Researcher: The target is DNA polymerase sliding clamp 1 (pcn1) from Pyrobaculum aerophilum: MAKQVLTYIDAKEFAYIIDSISVLVEEANFLIRNDGLYLRALDVSRTAMVDLAIPKESFEEFPEVEELRFGLNFKELKKLLRRVKKGDKISMEFEEGRVRIKLIGKSVRSIVVPSIEVVGEELPTPKVVYTAMVKAASDVLATAVKDADAVADEVKFEASEEALIISASSDKGEVEVKLDKNSELVYEFDVKEPASARFSLEYLVDITSKTSKISDIVTIELATAKPIYLSFDIPAGGKISYFIAPRVE

The starting antibody Fv is: VH: QVQLQQSGPGLVKPSQTLSLTCAISGDSVSSNSAAWNWIRQSPSRGLEWLGRTYYRSKWYNDYAESVKSRITINPDTSKNQFSLQLNSVTPEDTAVYYCARDEGSQVSMEDYFGTGAFDIWGQGTMVTVSS VL: DIQMTQSPSSLSASVGDRVTITCRTSQSISSYLNWYQQKPGKAPKLLIYAASSLQSGVPSRFSGSGSGTDFTLTISSLQPEDFATYYCQQSYTFGQGTKVEIK

The two are predicted to dock like this:
């Protein structure tokens, strides 16, 4: 049989992508189609979803398949990826029941991992009509959620026609970060209706910290009492994004 | 087991309010794993989802954009019912109206997938909007 | 934003025939697609949910398959009571229907 090989030029970027996915899940299915690489997964509590889409044009090599599905455990994959050096490529060779993963630089380092069975149907796109969108520097969001985490276990996002306010409050203190629509750190600001929702900080600190290594820009979308949508464009093409369900009360 | 029984008038004059009620037996309108929908069917539009109401620690509504300005769906926990009110009707609102349950998981991202299948339907009410 | 197109719009078949109805979506988003049967004067009845899962009480001659943008409902051996219109549904959008007539 012809070998099925996927090669990504920037192994370090790919490592950041894997690291970002692993915030939510220890294992997940990748789906290779004729136009790209895809992944969707829910965390154990089913309150957060990660969505990855990388078009085939972003790869140096891409399999010619109608559809190939494989599950990976990220614990072992991350161990290999910690050794990535600048300039390394990563390739994945799909065999029956296993995947050969190579870091290709001055030398070739490889690991063979089992293709595991991750149970679950393909997840649909959440049906949310968003009323507010803000594009901003990703490190500003990362700092805001880290500051919120220092005082509380949940954070409030409020979008008005003038600003996005990120706040948290507890017995330990209060935090408020205001992103004015005219700030140099806000690149796009589109609020059709004001929006307000509260979210657990359980994943937000790690999501924003990990993804800021992939993209300097985050797109934030909100609607009152609906899941927050965070998306990060991948420099080589594609997108990694997250939905987080709101706290209800 | 679970049954939905609809009631309401079958003839409504233009510009008036269409008002229907769906009574639930064998389940609760405040079930935290269900949502309660109104769907209509006409020859020109086929099956068309109008909106839903559901309880997840508090009451939520979702409405189709095409009717959002004219629609209200309300639960009534004391009677275990939910209602449809559609204001300012025109002959284009003539249809068979159905209430339907979709059964989802507990509060989760799955509540937002819109993948719920409508597993229980009311019997349907033909509503004619005519002078 | 999802548009759903069923094929064929209608068909005629004999008892015992294998019948296949397709549903094509405008976007590839999930395998979460549902199928309904509706007889004249009656409400739709759920047959298949999540593309391939058979609803309780539905005969095993009904099956669903597909992913991406293409989904299929199959009746392996058509029975007289299967005369009906069949609808696919994803999210809050329904297909236009496929009428199945018994010869």
């Amino acid at each position: 049989m012809a070998k099925q090989v996927l090669t990504y030029i920037d192994a370090k970027e790919f490592a950041y992508i894997i690291d970002s996915i692993s915030v939510l899940v220890e294992e997940a299915n990748f789906l290779i189609r004729n136009d790209g690489l895809y992944l969707r997964a829910l965390d154990v509590s089913r309150t957060a979803m990660v969505d990855l889409a990388i078009p085939k044009e972003s790869f140096e090599e891409f399999p010619e398949v109608e559809e190939l599905r494989f599950g990976l455990n990220f614990k072992e994959l991350k161990k290999l990826l910690r050794r990535v050096k600048k300039g390394d490529k990563i390739s994945m060779e799909f065999e029956e029941g296993r995947v050969r993963i190579k870091l290709i630089g001055k030398s070739v380092r490889s690991i063979v991992v089992p293709s595991i069975e991750v149970v679950g149907e393909e997840l649909p796109t959440p049906k949310v009509v968003y009323t507010a969108m803000v594009k901003a520097a990703s490190d500003v969001l990362a700092t805001a959620v880290k500051d919120a985490d220092a005082v509380a276990d949940e954070v409030k996002f409020e979008a008005s026609e003038e600003a996005l306010i990120i706040s948290a409050s507890s017995d330990k203190g209060e935090v408020e970060v205001k992103l004015d629509k005219n700030s140099e750190l806000v690149y796009e600001f589109d609020v059709k209706e004001p929006a307000s929702a509260r979210f657990s900080l359980e994943y937000l600190v790690d999501i924003t910290s990990k993804t800021s290594k992939i993209s300097d820009i985050v797109t934030i979308e909100l609607a009152t009492a609906k899941p927050i949508y965070l998306s990060f464009d991948i420099p080589a093409g594609g997108k990694i994004s997250y939905f987080i369900a709101p706290r209800v009360e | 087991q679970v049954q939905l029984q609809q009631s309401g008038p079958g003839l409504v004059k233009p510009s008036q309010t269409l008002s229907l009620t769906c009574a639930i037996s064998g389940d609760s309108v405040s079930s935290n794993s269900a949502a309660w929908n109104w769907i209509r069917q006409s020859p020109s539009r086929g099956l068309e989802w109008l909106g839903r109401t559901y309880y997840r620690s508090k009451w939520y509504n979702d409405y189709a954009e095409s009717v959002k300005s004219r629609i209200t769906i309300n639960p009534d926990t004391s009677k275990n019912q939910f209602s449809l009110q559609l204001n300012s009707v025109t002959p284009e609102d003539t249809a068979v109206y159905y209430c339907a349950r979709d059964e989802g998981s507990q509060v989760s991202m799955e509540d937002y997938f819109g993948t719920g299948a409508f597993d229980i339907w009311g019997q349907g009410t033909m509503v004619t909007v005519s002078s | 934003d999802i548009q759903m197109t069923q094929s064929p719009s209608s068909l005629s078949a004999s008892v015992g025939d294998r019948v296949t109805i397709t549903c094509r979506t405008s976007q590839s988003i999930s395998s979460y697609l549902n199928w309904y049967q509706q007889k004249p004067g009656k409400a739709p009845k759920l047959l298949i949910y999540a593309a391939s899962s058979l609803q309780s009480g539905v005969p095993s001659r009904f099956s669903g398959s597909g992913s991406g943008t293409d989904f299929t409902l199959t009746i392996s051996s058509l029975q007289p009571e299967d005369f009906a219109t069949y609808y696919c549904q994803q999210s809050y959008t329904f297909g236009q229907g496929t009428k199945v007539e018994i010869k």

Modeller: Every structure and binding effect here is predicted, and none is measured.

Researcher: Numbering each chain sequentially, with target residues unprefixed, what do H:V107A and H:E110A do in CDR-H3?

Modeller: The starting Fv has no reliable placement, so neither old residue has known partners. Trimming the branched side chain and the acid to alanines ranks equally poorly, and the start remains the incumbent.

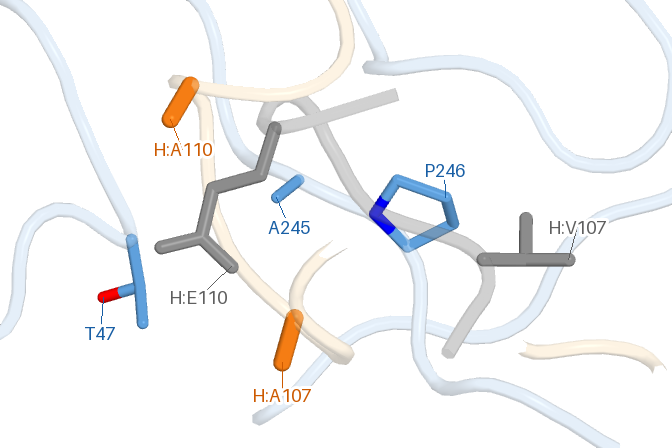
H:V107A and H:E110A near T47, A245 and P246, with the old binder overlaid on the new pose, old side chains gray, new ones orange and target residues blue. Only one of the repeated predictions is pictured each time, with dashes for its possible hydrogen bonds; the text counts only contacts that most of the models share.

Researcher: What about H:V107P?

Modeller: The valine's contacts are unknown, and this mutant ranks just as low. Proline restricts the backbone, but the placement stays uncertain.

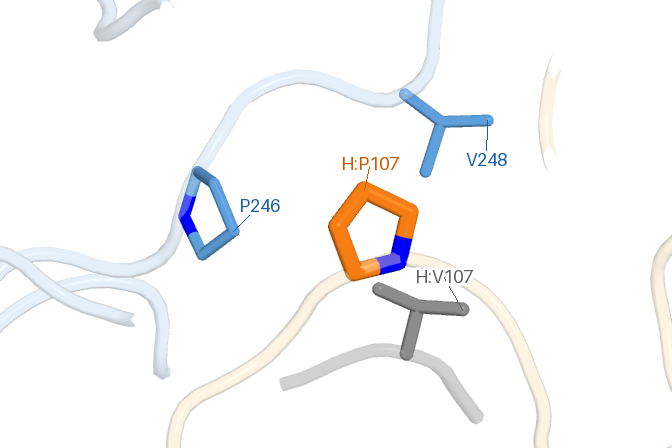
H:V107P with target residues P246 and V248.

Researcher: And H:V107A with H:S108T?

Modeller: Neither old residue can be placed. The pair is slightly superior by the score and becomes the incumbent. Its pose is still unresolved, so contacts cannot explain the gain.

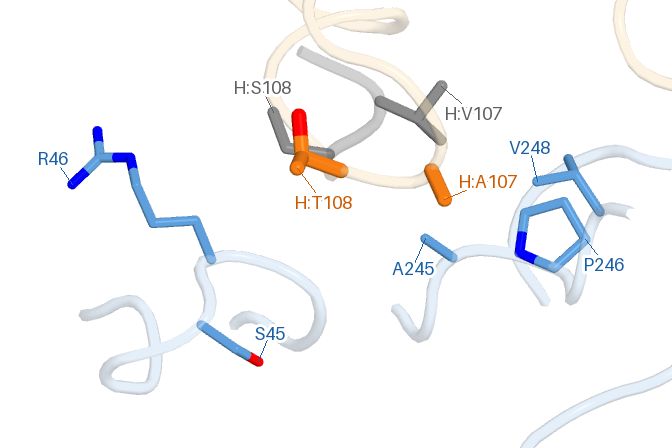
H:V107A and H:S108T near R46, A245 and V248.

Researcher: From there, how do H:G104T, H:S105P and H:T108S fare?

Modeller: The replaced residues have no dependable contacts. The mutant ranks about the same and is not kept. Losing glycine and adding proline should stiffen the loop, yet no clear pose emerges.

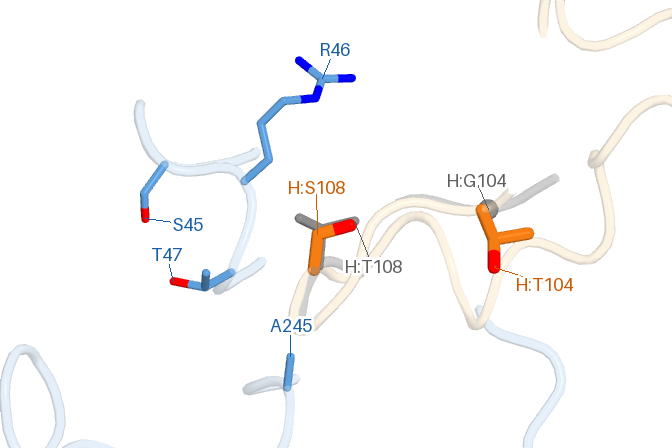
H:G104T and H:T108S near S45, R46 and T47.

Researcher: Suppose H:T108S comes with H:Y112W?

Modeller: What the threonine and tyrosine touch is uncertain. This is a slightly poorer predicted binder, and without a trustworthy pose, the larger ring cannot be blamed.

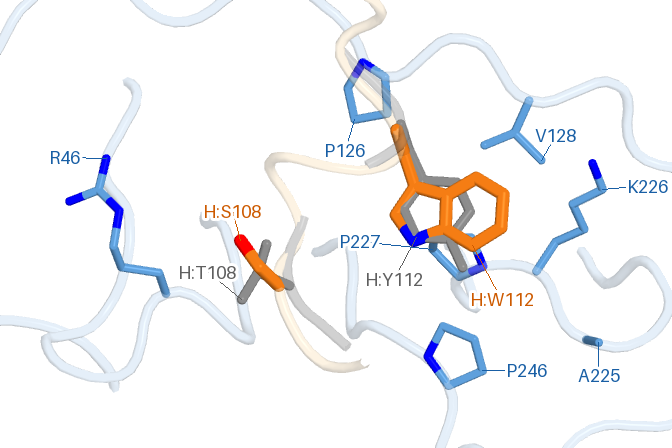
H:Y112W and H:T108S with R46, V128, K226 and P227.

Researcher: What does H:T108D do alone?

Modeller: Again the threonine's partners are unknown. The mutant ranks slightly worse, so threonine stays. Aspartate adds a negative charge, but there is no reliable interface to explain its cost.

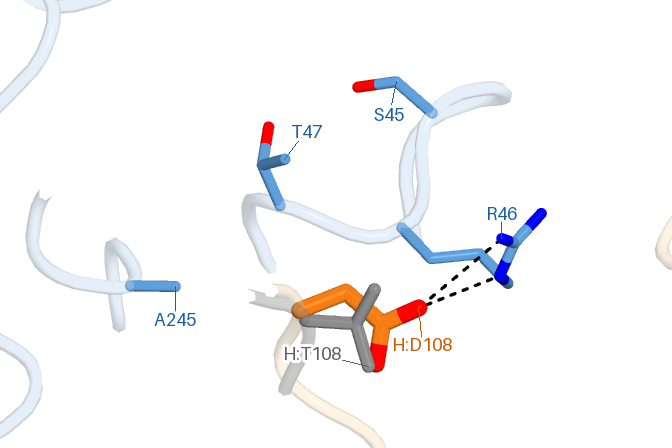
H:T108D near S45, R46, T47 and A245.

Researcher: And H:A107R with H:T108S?

Modeller: Neither outgoing residue has an established contact. The ranking is essentially unchanged, and the incumbent stands. Even with a long, positive side chain, the Fv finds no definite position.

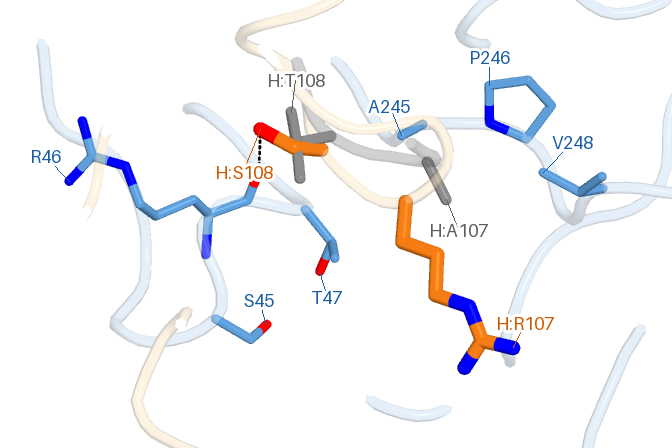
H:A107R and H:T108S near R46, P246 and V248.

Researcher: What happens with H:E103V and H:Q106G, also in CDR-H3?

Modeller: Both start without assignable contacts. The mutant is predicted to bind better and becomes the incumbent, now with a credible pose. H:G106 grazes A245, P246 and V248, while H:V103 makes no consistent target contact. Shedding a charge or the glutamine's bulk may help the loop settle, but the two effects are not separated.

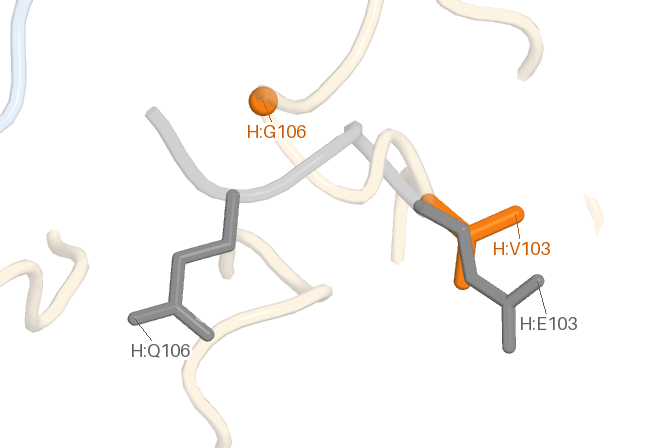
H:E103V and H:Q106G, with the old binder overlaid on the new pose and no target residue near enough to draw.

Researcher: How about H:G106Q, H:T108S and H:E110L?

Modeller: H:G106 has those light contacts, H:T108 rests against R46, and H:E110 lies against that arginine and forms a salt bridge with it. The mutant ranks worse and is dropped. Its pose becomes uncertain. Leucine cannot form the salt bridge, which is a plausible cause, though the returning glutamine may matter too.

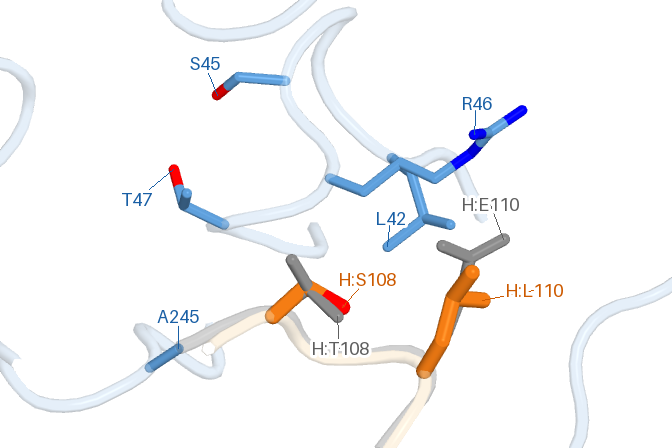
H:T108S and H:E110L near L42, R46 and T47.

Researcher: What about H:G106P and H:T108S, plus L:S91E in CDR-L3?

Modeller: Beforehand, H:G106 skims A245, P246 and V248, H:T108 meets R46, and L:S91 only brushes K127. The modelled interface improves greatly, and all three swaps carry forward.

H:P106 now sits against V248, H:S108 hydrogen-bonds to the backbone of R46, and L:E91 forms a salt bridge with K127. In CDR-H2, H:Y54 gains a hydrogen bond to K226 and H:K58 settles against T224. One possible cost is that H:E110 comes close to the likewise negative E121.

Proline probably supplies a nonpolar surface while steadying the loop, and glutamate has the reach and charge to pair with lysine. No swap can take the credit alone.

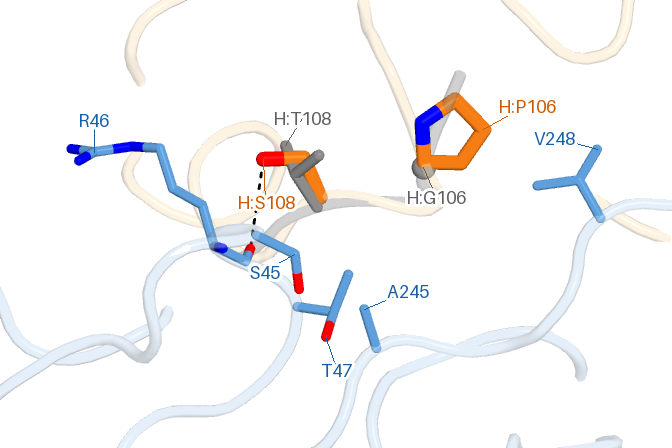
H:G106P and H:T108S near R46, A245 and V248.

Researcher: What follows from H:V103Y, H:P106Q and L:E91S?

Modeller: H:V103 has no regular partner, whereas H:P106 contacts V248 and L:E91 pairs with K127. The mutant is a far poorer predicted binder and can no longer be placed reliably. Losing the proline and the salt bridge probably contributes, with the tyrosine's effect unclear.

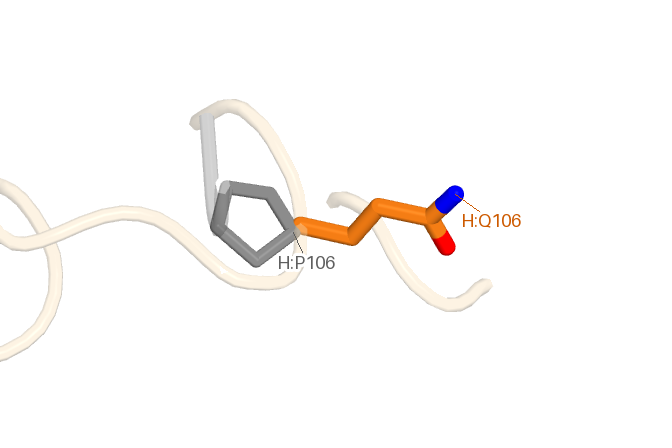
H:P106Q, with the old binder overlaid on the new pose and no target residue within drawing range.

Researcher: And H:V103E, H:P106Q and L:E91Y?

Modeller: These replace the same valine and the same partners of V248 and K127. The mutant is far inferior by the score, with an unresolved pose. Tyrosine is long but uncharged, so it is presumably a poor substitute opposite lysine, although the heavy-chain swaps confound that reading.

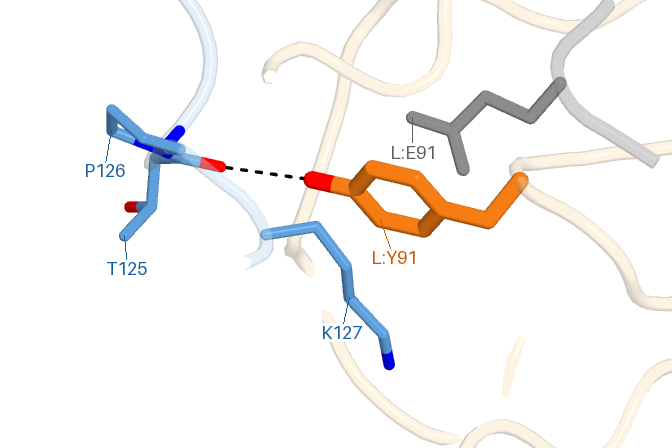
L:E91Y beside T125, P126 and K127.

Researcher: What of H:V103R with H:P106Q and L:E91S?

Modeller: Once more, only the proline and glutamate have steady partners, V248 and K127. The mutant ranks far worse, its placement is doubtful, and the incumbent holds. Aromatic, acidic and basic residues at H:103 all accompany a large drop, which suggests the shared losses at H:106 and L:91 matter. However, each mutant also loses the valine, which could help shape the loop.

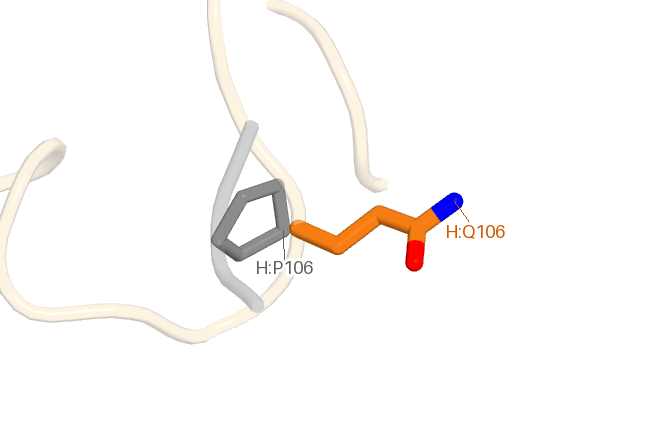
H:P106Q, with the old binder superimposed on the new pose and no target residue close enough to show.

Researcher: How does L:S30I in CDR-L1 fare?

Modeller: L:S30 lies against P124. The mutant is predicted to bind about as well, and serine stays. L:I30 contacts E121 and E122 instead. H:N32 gains a hydrogen bond to the backbone of E249, L:S28 gains one to E121, and H:E110 is no longer close to E121. Meanwhile H:Y112 trades K226 for P126, and H:F113 loses L123. These gains and losses may simply cancel.

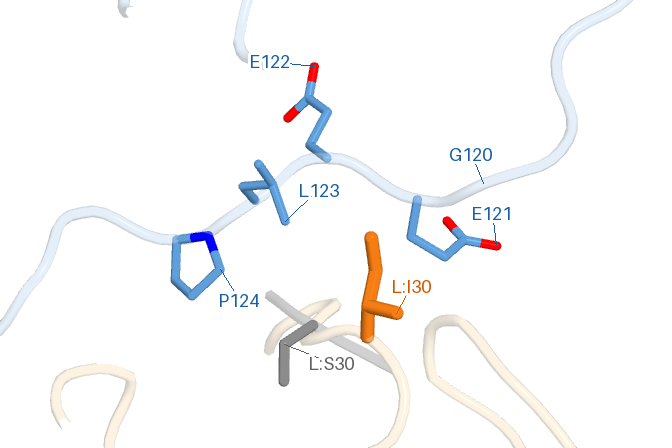
L:S30I near E121, E122, L123 and P124.

Researcher: Which design is best overall?

Modeller: The one carrying H:E103V, H:Q106P, H:V107A and L:S91E, with H:108 back to serine. It has a confidently modelled interface and ranks far better than the start: VH: QVQLQQSGPGLVKPSQTLSLTCAISGDSVSSNSAAWNWIRQSPSRGLEWLGRTYYRSKWYNDYAESVKSRITINPDTSKNQFSLQLNSVTPEDTAVYYCARDVGSPASMEDYFGTGAFDIWGQGTMVTVSS VL: DIQMTQSPSSLSASVGDRVTITCRTSQSISSYLNWYQQKPGKAPKLLIYAASSLQSGVPSRFSGSGSGTDFTLTISSLQPEDFATYYCQQEYTFGQGTKVEIK

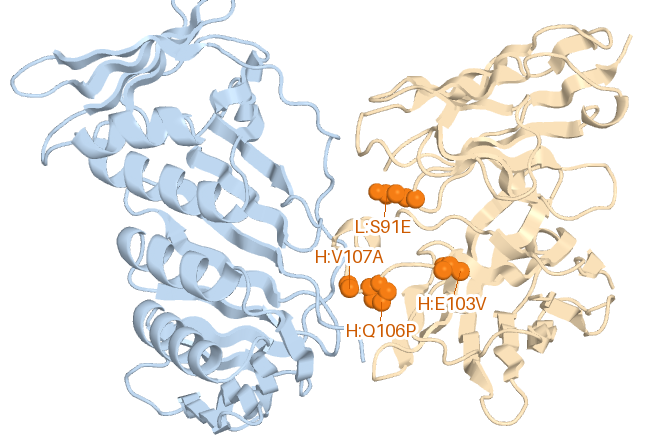
The whole complex, with the target pale blue, the binder pale orange and side chains that differ from the start as orange spheres.

Researcher: What does this target want from a binder?

Modeller: The predictions favor large hydrophobic side chains on CDR-H3. H:M109 nestles among residues including L42, P227, F243 and I244. H:F113 covers L42, M49, L123, P124 and P126, and H:Y112 meets V128, K226, P227 and P246. Backbone hydrogen bonds tie H:M109 to R46 and H:Y112 to K127. The case for H:M109 and H:F113 rests on the pose, since neither is swapped.

Around that core, they favor proline at H:106 against V248, a small hydroxyl at H:108 for the backbone of R46, and acids at H:110 and L:91 facing R46 and K127. Polar contacts complete the interface: H:Y54 with K226, H:Y60 with the backbone of T224, H:K58 with E193, and L:Y32 with R46 and E121.

They disfavor restoring glutamine at H:106 while removing either salt-bridging acid at H:110 or L:91. Aspartate at H:108 is slightly unfavorable in an early background, and isoleucine at L:30 brings no clear predicted benefit.